Fitting an antibody to NAD(P)H-dependent oxidoreductase subunit E

A phenylalanine on a helix, flanked by tyrosines, marks the site this antibody addresses on bacterial NAD(P)H-dependent oxidoreductase subunit E. The structures here are computer models, and every effect on binding is predicted from them rather than measured.

Target sequence: MSKQFSKEKMDEYEEILTHFPNKKAALLPTLRLVEEEFGYVDTEGCKLVADLLGLSPAYVYGVLTFYTHYNREWHGR

Starting antibody variable domains: VH: QVQLVESGPEMRKPGESLKISCKTSGYSDVVIPIAWVRQLPGKGLQWMGIILLDQGLKRYHPSVQGHVTMSTDSSLTTAYLQWSSLKASDTGIYYCAREFVSEDGPFYLDSWGQGTLVTVSS VL: DIQLTQSPDSLAVSLGERATINCKSSQSLFHSKYQRNFLAWYQHKSGQPPKLLFFWGSTRYSGVSDRFSGSGSGTDFTLTIDNLQAEDVALYYCQHDLTSVPNFGQGTKLEIK

Computed backbone of the complex, before any changes:
């Protein structure tokens, strides 16, 4: 590994968690923070998110793939 | 093994509401996108949309957007398809199906519910 | 949107013979990232839900008879059924998943001659 969030992004991450009923529900906002911090979401970014949220990397990849396939606004807001 | 069990047949009149269900089971840590596919009388299969149950992400076919709503329950294991106002042209068989998701990309509907017959007539 | 046109709309084939069903896409279904064609084939028998036969154009789904084969790439795809059996009477559909609107073809009805 591995990528780590800056303090600023870690603070944003902790704030995001207060708005969701559980860590799994915060997945997409957390992936957005990875894109903001690193400019893109790659394998290492997915592992960072999986570790933070207590999810498997495969699950995180699956959600990212679905989102980019069907909702394409990930990068083109 | 992922299993999809749909709710039973429904009879309604035009203008009535309806909510049909697709209960998923047999999974743990996999992503399960659920597509809705219908067959209207004399027509082929029509993809209506897809929902990712545990994230609430959804995409509608433009032809049904605004007419139907896809949703899930609090346990995130049941997909719903609902109408606030049915039309006679909604008569048909409604299937739910799981799209397989992997690092090789999502693509195919490998598990199907048994279908729900919806009849809308005066 | 991508349009899928199947041909023929219906066909009748004698038992033991070969049935050939074509699917033509208005755009290439080859996905550059995944290096695969995003086309699937389904069998839909009366009174049953649809059944997946092939994905990625030519990859056989588990449990599908080796009498069936899928071929083609880009815009032109073919489903072939050898040694036709009575149980193969069904509607057959292709479907793409290259865009966020994964349409089906119009379907092909296969009957015994």
């Amino acid at each position: 590994m591995s990528k780590q969030f800056s303090k600023e992004k870690m603070d944003e991450y902790e704030e995001i968690l207060t708005h969701f009923p559980n860590k799994k529900a915060a997945l997409l906002p957390t992936l957005r923070l990875v894109e903001e911090e690193f400019g893109y979401v790659d394998t290492e970014g997915c592992k960072l998110v999986a570790d933070l949220l207590g999810l498997s990397p495969a699950y995180v990849y699956g959600v990212l793939t679905f989102y980019t396939h069907y909702n394409r606004e990930w990068h083109g807001r | 093994q992922v299993q999809l069990v749909e709710s039973g047949p429904e009879m309604r009149k035009p203008g009535e509401s309806l909510k049909i269900s697709c209960k998923t089971s047999g999974y743990s840590d996999v992503v399960i996108p659920i597509a809705w596919v219908r067959q209207l009388p004399g027509k082929g299969l029509q993809w209506m949309g897809i929902i990712l149950l545990d994230q609430g992400l959804k995409r509608y076919h433009p032809s049904v957007q605004g007419h139907v709503t896809m949703s899930t329950d609090s346990s995130l294991t049941t997909a719903y398809l609902q109408w606030s106002s049915l039309k006679a042209s909604d008569t048909g068989i409604y299937y739910c199906a799981r799209e397989f998701v992997s690092e090789d990309g999502p693509f195919y509907l490998d598990s199907w519910g048994q279908g729900t017959l919806v009849t809308v007539s005066s | 949107d991508i349009q899928l046109t199947q041909s023929p709309d219906s066909l009748a084939v004698s038992l033991g013979e070969r049935a050939t069903i074509n699917c033509k896409s208005s755009q290439s279904l080859f996905h550059s990232k995944y290096q695969r064609n995003f086309l699937a084939w389904y069998q839909h028998k009366s009174g049953q839900p649809p059944k997946l036969l092939f994905f990625w154009g030519s990859t056989r789904y588990s449990g599908v008879s080796d009498r069936f084969s899928g071929s083609g790439s880009g815009t032109d795809f073919t489903l072939t059924i050898d040694n036709l059996q009575a149980e193969d009477v069904a509607l057959y559909y292709c479907q793409h998943d290259l865009t966020s609107v994964p349409n089906f073809g119009q379907g092909t009805k296969l009957e015994i001659k």

HC and LC mark the antibody's heavy and light chains, and numbering is sequential along each chain. At the start, target Phe66 lies against HC Pro33, Ile50, Leu52 and Leu57. HC Asp54 and Gln55 reach target Lys24 and Tyr59, while both chains meet target His69 and Tyr70. Each mutant is made from, and compared with, the best design so far: the incumbent.

1. Q: What does replacing HC leucine 52 with isoleucine do? A: It is predicted to destabilize the complex greatly. Leu52, in CDR-H2, rests against target Val63 and Phe66, whereas the mutant cannot be placed reliably. Isoleucine is just as large but branches closer to the backbone, so shape may matter here as well as hydrophobicity.

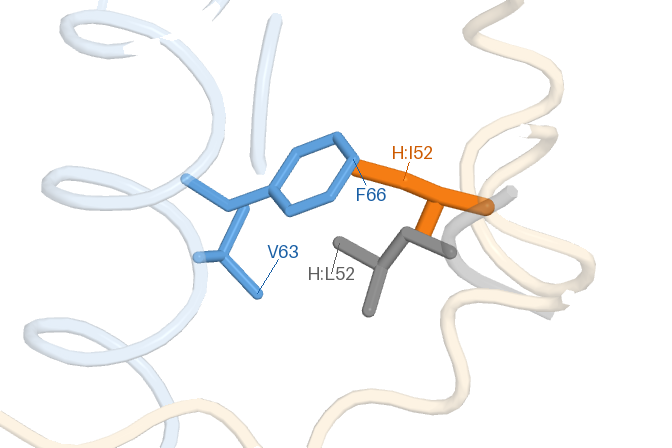
HC leucine 52 (gray, old) to isoleucine (orange, new), with target Val63 and Phe66 in blue. Each close-up shows one of several predicted models, with close polar atoms joined by dashes; the description keeps to bonds found in a majority of the models.

2. Q: What about HC leucine 52 to phenylalanine? A: This is a poorer predicted binder. An aromatic ring could in principle stack on target Phe66, but the model offers no dependable arrangement in place of leucine's contacts. A broad, rigid ring may suit the space less well.

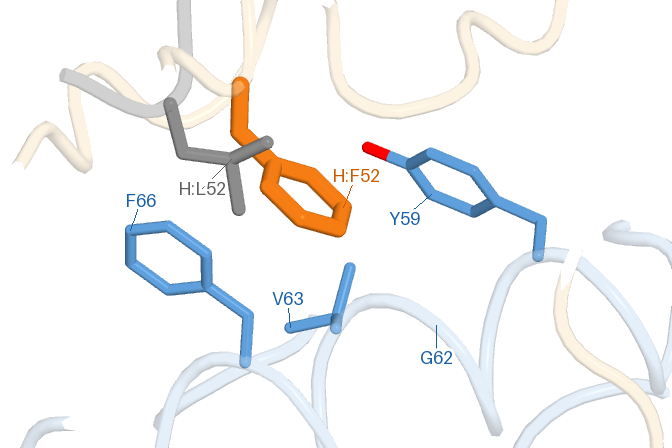
HC leucine 52 to phenylalanine, beside target Tyr59, Gly62, Val63 and Phe66.

3. Q: How does HC aspartate 54 to histidine fare? A: The mutant is a much poorer predicted binder. Asp54, also in CDR-H2, forms a salt bridge with target Lys24, hydrogen-bonds to target Tyr59 and lies against both. Histidine's placement is uncertain, but it is bulkier and lacks the negative charge, which plausibly costs the salt bridge.

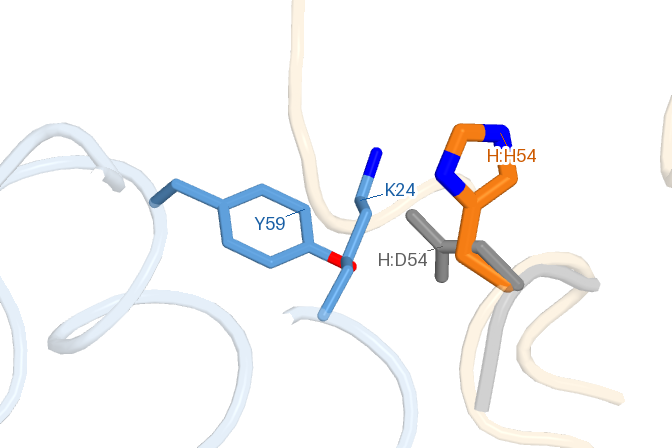
HC aspartate 54 to histidine, overlaid on the earlier design's pose with target Lys24 and Tyr59.

4. Q: What happens with HC leucine 52 to tyrosine? A: Strong destabilization of the complex is predicted. Leucine's fit against target Val63 and Phe66 gives way to an unreliable pose. Tyrosine brings both a ring and a polar hydroxyl, which this hydrophobic patch may struggle to accommodate.

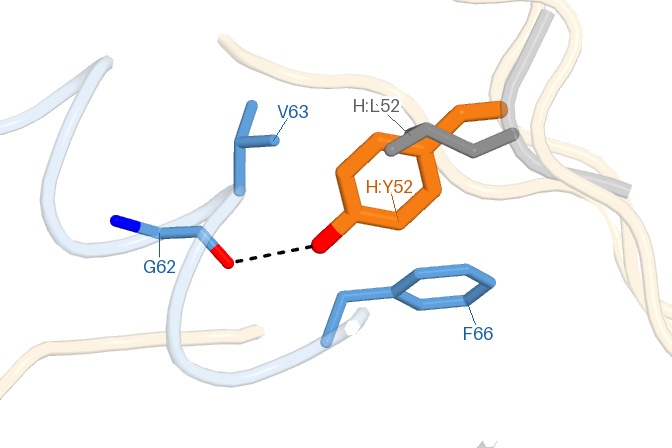
HC leucine 52 to tyrosine, near target Gly62, Val63 and Phe66.

5. Q: What comes of LC threonine 99 to isoleucine? A: Predicted binding is essentially unchanged, and the starting design remains the incumbent. Thr99, in CDR-L3, only grazes target His69, and isoleucine makes no consistent contact. The extra hydrophobic surface apparently finds nothing to cover.

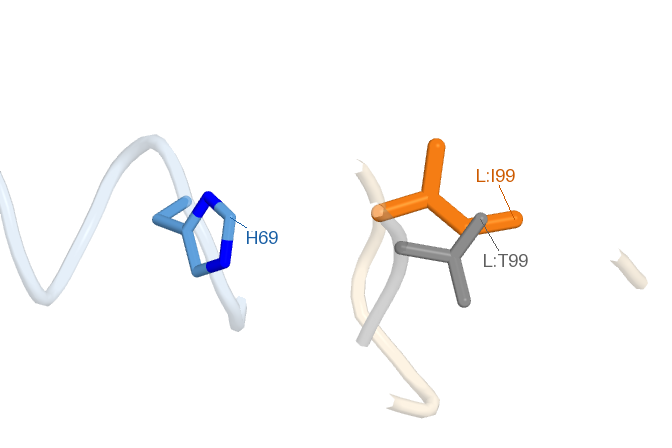
LC threonine 99 to isoleucine, with target His69.

6. Q: How do HC valine 31 to alanine, HC aspartate 54 to proline and LC serine 100 to aspartate work together? A: They make a poorer predicted binder. In the incumbent, HC Val31 covers target Tyr59, Gly62 and Val63, HC Asp54 pairs with target Lys24, and LC Ser100 touches target Tyr70. The new contacts are uncertain. Reduced packing, a missing salt bridge or the added light-chain charge could each contribute.

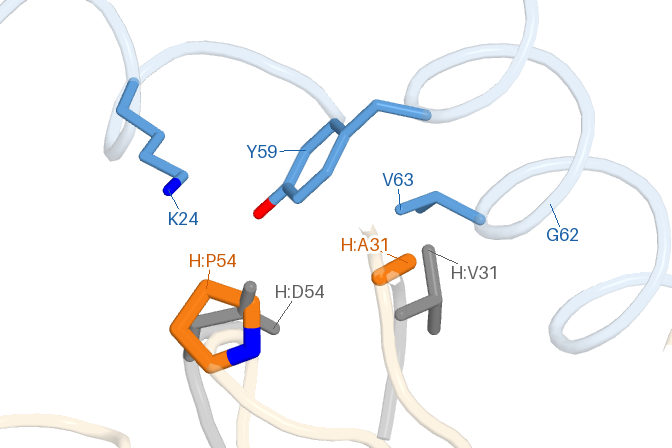
HC valine 31 to alanine and aspartate 54 to proline, with target Lys24, Tyr59, Gly62 and Val63.

7. Q: What follows from HC valine 30 to glycine, proline 106 to glycine and phenylalanine 107 to leucine? A: The set is predicted to stabilize the complex and is carried forward. In CDR-H3, Pro106 lies against target Thr65 and His69, while Gly106 has no persistent contact. Leu107 now meets target His69, where Phe107 has no regular partner. In CDR-H1, Gly30 brushes target Tyr59, as valine does, and also Ala58. A more flexible CDR-H3 may let leucine settle in, though no replacement is tested alone.

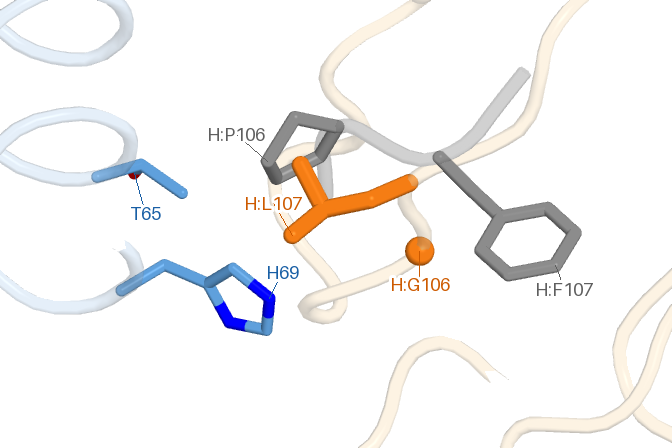
HC phenylalanine 107 to leucine and proline 106 to glycine, with target Thr65 and His69.

8. Q: What is the effect of HC proline 33 to asparagine? A: The mutant is a better predicted binder and becomes the incumbent. Either residue at this CDR-H1 position sits against target Phe66. Elsewhere, HC Asp54 loses its packing against target Tyr59, as does HC Glu103 against target Tyr61. These contacts do not explain the gain.

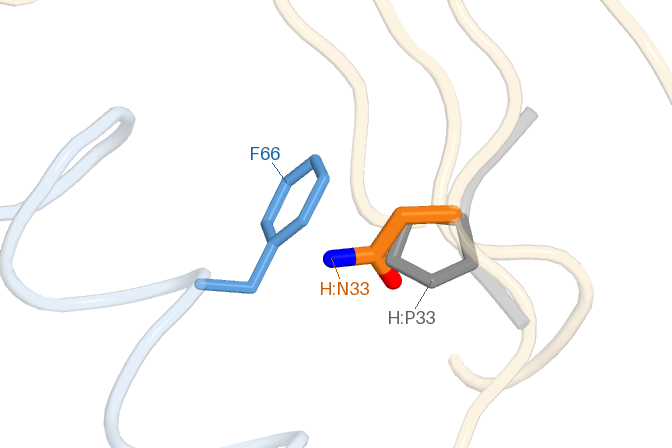
HC proline 33 to asparagine, beside target Phe66.

9. Q: What about HC glycine 30 to asparagine, HC aspartate 54 to histidine and LC threonine 99 to serine? A: Together they are predicted to destabilize the complex severely. In the incumbent, HC Gly30 skims the target, HC Asp54 bonds with target Lys24 and Tyr59, and the LC Thr99 backbone hydrogen-bonds to target His69. No trustworthy pose emerges for the mutant. The histidine is a likely contributor, given its effect alone in mutant 3.

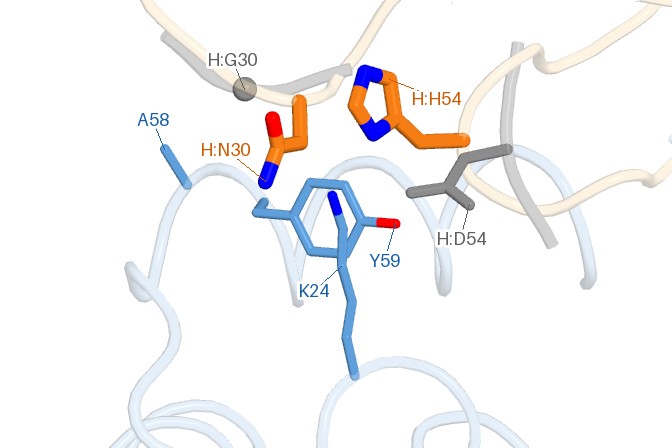
HC aspartate 54 to histidine and glycine 30 to asparagine, overlaid on the earlier design's pose with target Lys24, Ala58 and Tyr59.

10. Q: How does the design respond to HC isoleucine 51 to valine, leucine 57 to phenylalanine, valine 101 to proline and leucine 107 to phenylalanine? A: It becomes a far poorer predicted binder. HC Ile51 hardly reaches the target, but HC Leu57 meets target Leu28, Phe66 and Tyr67, HC Val101 meets target Thr65, and HC Leu107 meets target His69 and Tyr70. Larger rings or a stiffer loop could disturb this fit, but the mutant's geometry is too uncertain to tell.

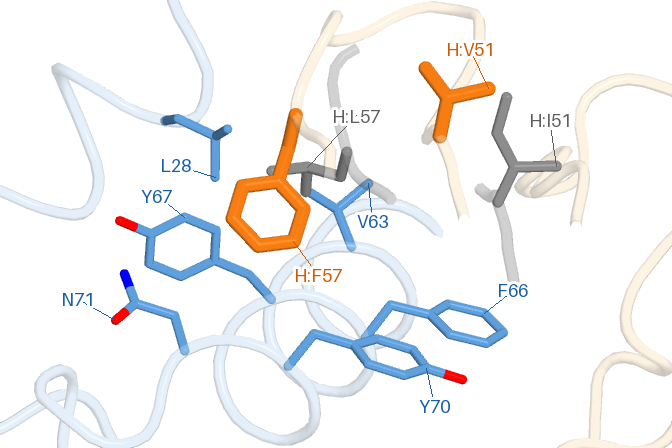
HC leucine 57 to phenylalanine and isoleucine 51 to valine, with target Leu28, Val63, Phe66, Tyr67, Tyr70 and Asn71.

11. Q: What do HC leucine 52 to histidine, lysine 58 to leucine and glutamate 99 to isoleucine do? A: They are predicted to destabilize the complex sharply, and the pose is unresolved. Histidine puts a polar ring where leucine meets target Val63 and Phe66. Isoleucine cannot reproduce glutamate's side-chain hydrogen bond to target Tyr70. HC Lys58 bonds to target Asn71 through its backbone, which leucine could in principle also do. The individual effects cannot be separated.

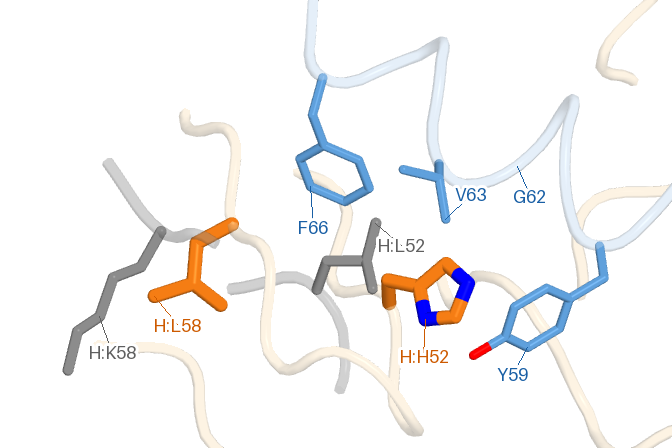
HC leucine 52 to histidine and lysine 58 to leucine, with target Tyr59, Gly62, Val63 and Phe66.

12. Q: What results from HC asparagine 33 to valine, isoleucine 51 to phenylalanine, aspartate 54 to serine and leucine 57 to proline? A: The result is a much poorer predicted binder, with no convincing placement. HC Asn33, Leu57 and, marginally, Ile51 all touch target Phe66 in the incumbent. Serine gives up the charge that pairs with target Lys24, and proline may distort CDR-H2, so several causes are plausible.

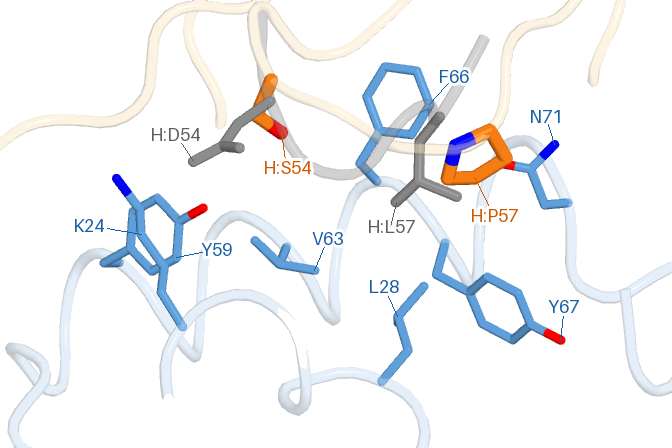
HC leucine 57 to proline and aspartate 54 to serine, overlaid on the earlier design's pose with target Lys24, Leu28, Tyr59, Val63, Phe66, Tyr67 and Asn71.

13. Q: How do HC valine 31 to proline, HC asparagine 33 to leucine, HC glutamine 55 to tyrosine and LC aspartate 97 to threonine fare? A: They are predicted to stabilize the complex, and all enter the incumbent. HC Tyr55 keeps glutamine's hydrogen bond to the target Lys24 backbone and its packing against Leu27 and Val63. It also reaches target Leu28 and trades a hydrogen bond to Tyr59 for packing. HC Pro31 adds target Val63 to its position's contacts with Tyr59 and Gly62, HC Leu33 stays on target Phe66, and LC Thr97 turns a glancing contact with target His69 into a backbone hydrogen bond. Target Tyr61 gains contacts with HC Val101, HC Glu103 and LC Tyr34, while HC Leu107 leaves target Tyr70. Broader hydrophobic coverage may help, but the credit belongs to the set.

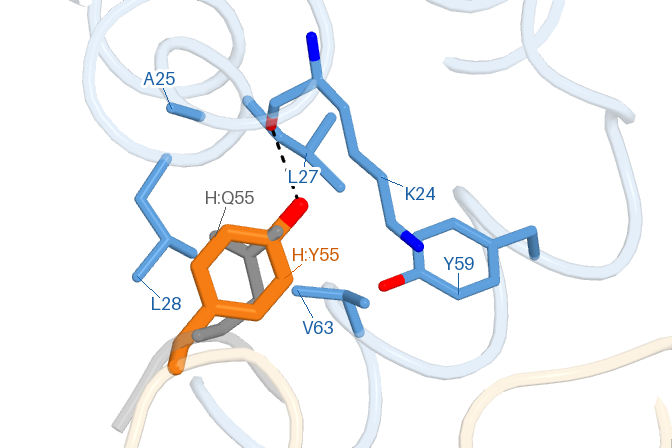
HC glutamine 55 to tyrosine, among target Lys24, Ala25, Leu27, Leu28, Tyr59 and Val63.

14. Q: What does HC tyrosine 55 to phenylalanine do? A: Predicted stability is about the same, so tyrosine stays. Phenylalanine retains target Leu27 and Val63 but loses Leu28, Tyr59 and the hydrogen bond to Lys24. Packing also lapses between HC Leu57 and target Leu28, and between HC Glu99 and target Tyr70. The hydroxyl seems dispensable, although the contacts do not show why these losses cost so little.

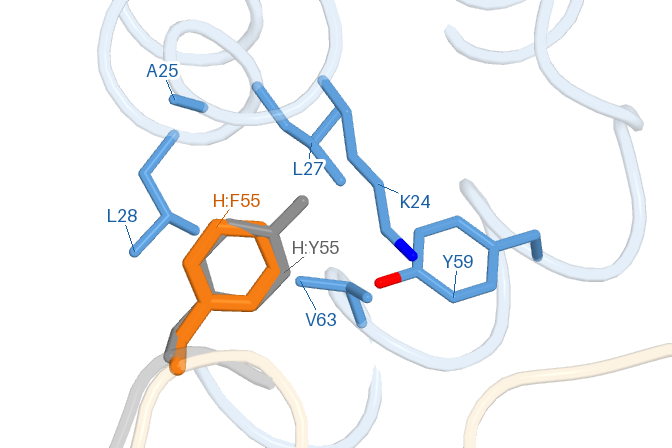
HC tyrosine 55 to phenylalanine, among target Lys24, Ala25, Leu27, Leu28, Tyr59 and Val63.

15. Q: What happens with HC leucine 33 to tryptophan, HC leucine 52 to phenylalanine, HC arginine 59 to leucine and LC tyrosine 34 to asparagine? A: This mutant is a far poorer predicted binder. In the incumbent, both leucines touch target Phe66, HC Arg59 lies against target Tyr70, and LC Tyr34 hydrogen-bonds to target Tyr61. The new contacts cannot be read reliably. Crowding around target Phe66 is one possibility, consistent with mutant 2.

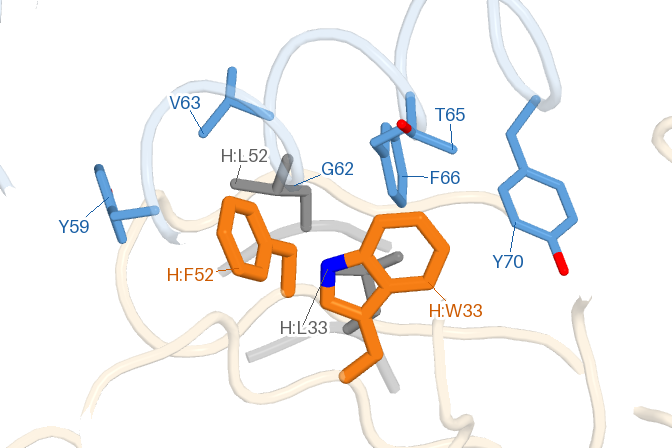
HC leucine 33 to tryptophan and leucine 52 to phenylalanine, with target Tyr59, Gly62, Val63, Thr65, Phe66 and Tyr70.

16. Q: What comes of HC valine 101 to serine, HC aspartate 104 to proline and LC lysine 33 to glutamine? A: The combination is predicted to destabilize the complex. In CDR-H3, Val101 presses against target Tyr61 and Thr65, which serine only brushes. HC Pro104 gains a contact with target Tyr61 that aspartate lacks, and neither residue at LC 33 engages the target consistently. Backbone hydrogen bonds from HC Lys58 to target Asn71 and HC Glu103 to target Tyr61 disappear. The losses appear to outweigh the new contact.

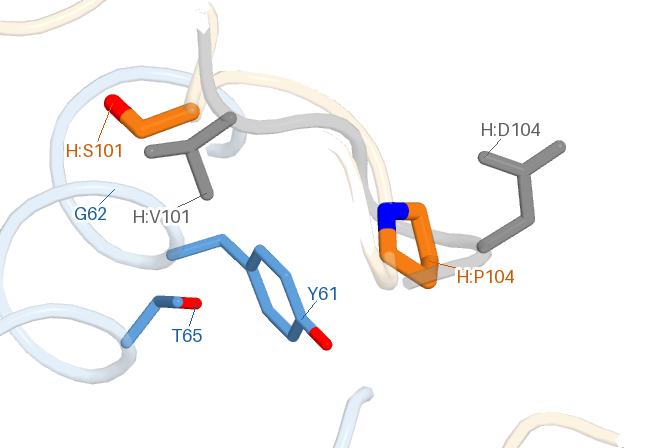
HC valine 101 to serine and aspartate 104 to proline, with target Tyr61, Gly62 and Thr65.

17. Q: What about HC leucine 52 to asparagine? A: It yields a much poorer predicted binder. Asparagine still touches target Phe66 but loses Val63. Its outline resembles leucine's, yet it ends in a polar amide. Alongside the other replacements here, this suggests that the patch favors both leucine's shape and its nonpolar surface.

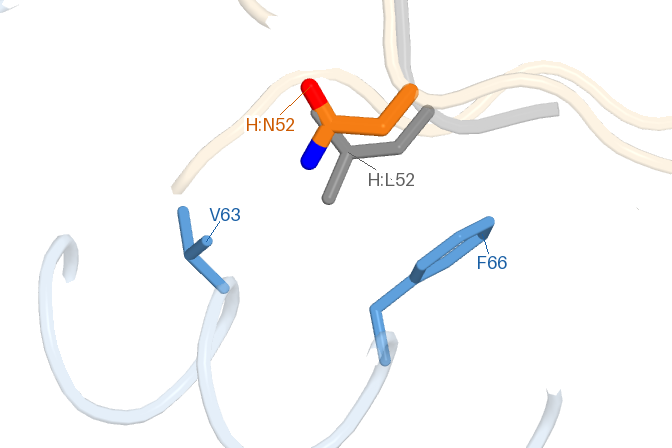
HC leucine 52 to asparagine, beside target Val63 and Phe66.

18. Q: What does HC valine 101 to serine do alone? A: It is predicted to destabilize the complex. Serine keeps contact with target Thr65 but loses Tyr61, and the HC Lys58 backbone bond to target Asn71 again disappears. Valine's methyl groups probably suit the tyrosine ring better than a small polar side chain does, which could also account for mutant 16.

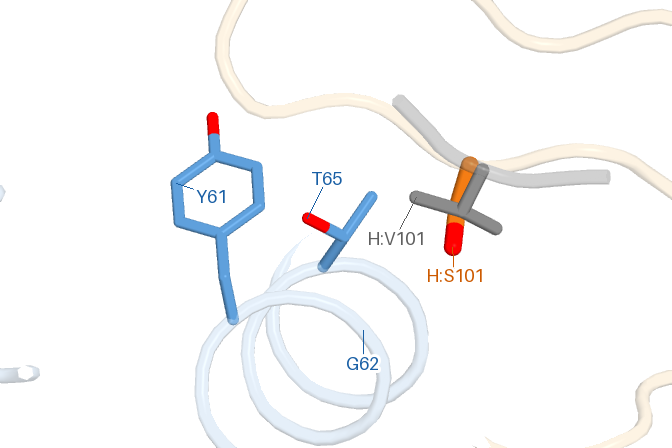
HC valine 101 to serine, near target Tyr61, Gly62 and Thr65.

The best design overall is mutant 13, a far better predicted binder than the start, with a moderately confident modelled interface. It differs from the start by HC Gly30, Pro31, Leu33, Tyr55, Gly106 and Leu107, and LC Thr97.

Final sequence: VH: QVQLVESGPEMRKPGESLKISCKTSGYSDGPILIAWVRQLPGKGLQWMGIILLDYGLKRYHPSVQGHVTMSTDSSLTTAYLQWSSLKASDTGIYYCAREFVSEDGGLYLDSWGQGTLVTVSS VL: DIQLTQSPDSLAVSLGERATINCKSSQSLFHSKYQRNFLAWYQHKSGQPPKLLFFWGSTRYSGVSDRFSGSGSGTDFTLTIDNLQAEDVALYYCQHTLTSVPNFGQGTKLEIK

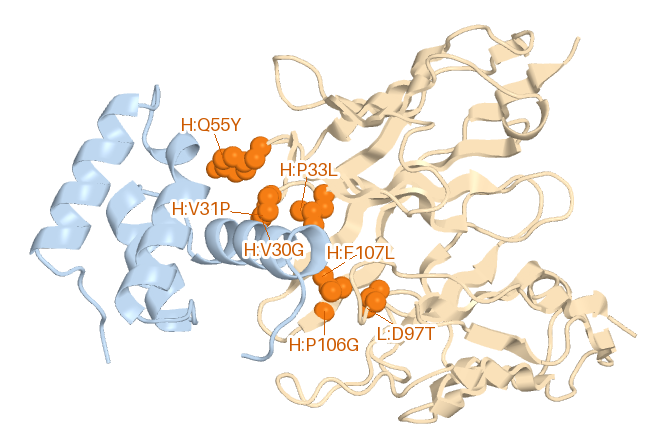
The whole final complex, with the target pale blue, the antibody pale orange and side chains that differ from the start as orange spheres.

For this target, the predictions favor a closely fitted hydrophobic center with polar partners around it. The clearest preferences are leucine at HC 52 against target Val63 and Phe66, negatively charged aspartate at HC 54 beside target Lys24, and nonpolar valine at HC 101 against target Tyr61 and Thr65. At HC 55, tyrosine and phenylalanine serve about equally over target Leu27 and Val63.

Other preferences rest on combined replacements and are less certain: leucines at HC 33 and 57 around target Phe66, proline at HC 31 over target Tyr59 and Val63, leucine at HC 107 against target His69, and glutamate at HC 99 to hydrogen-bond with target Tyr70. The predictions argue against rings, branching near the backbone or polar groups at HC 52, histidine in place of the acid at HC 54, and serine in place of the nonpolar contact at HC 101.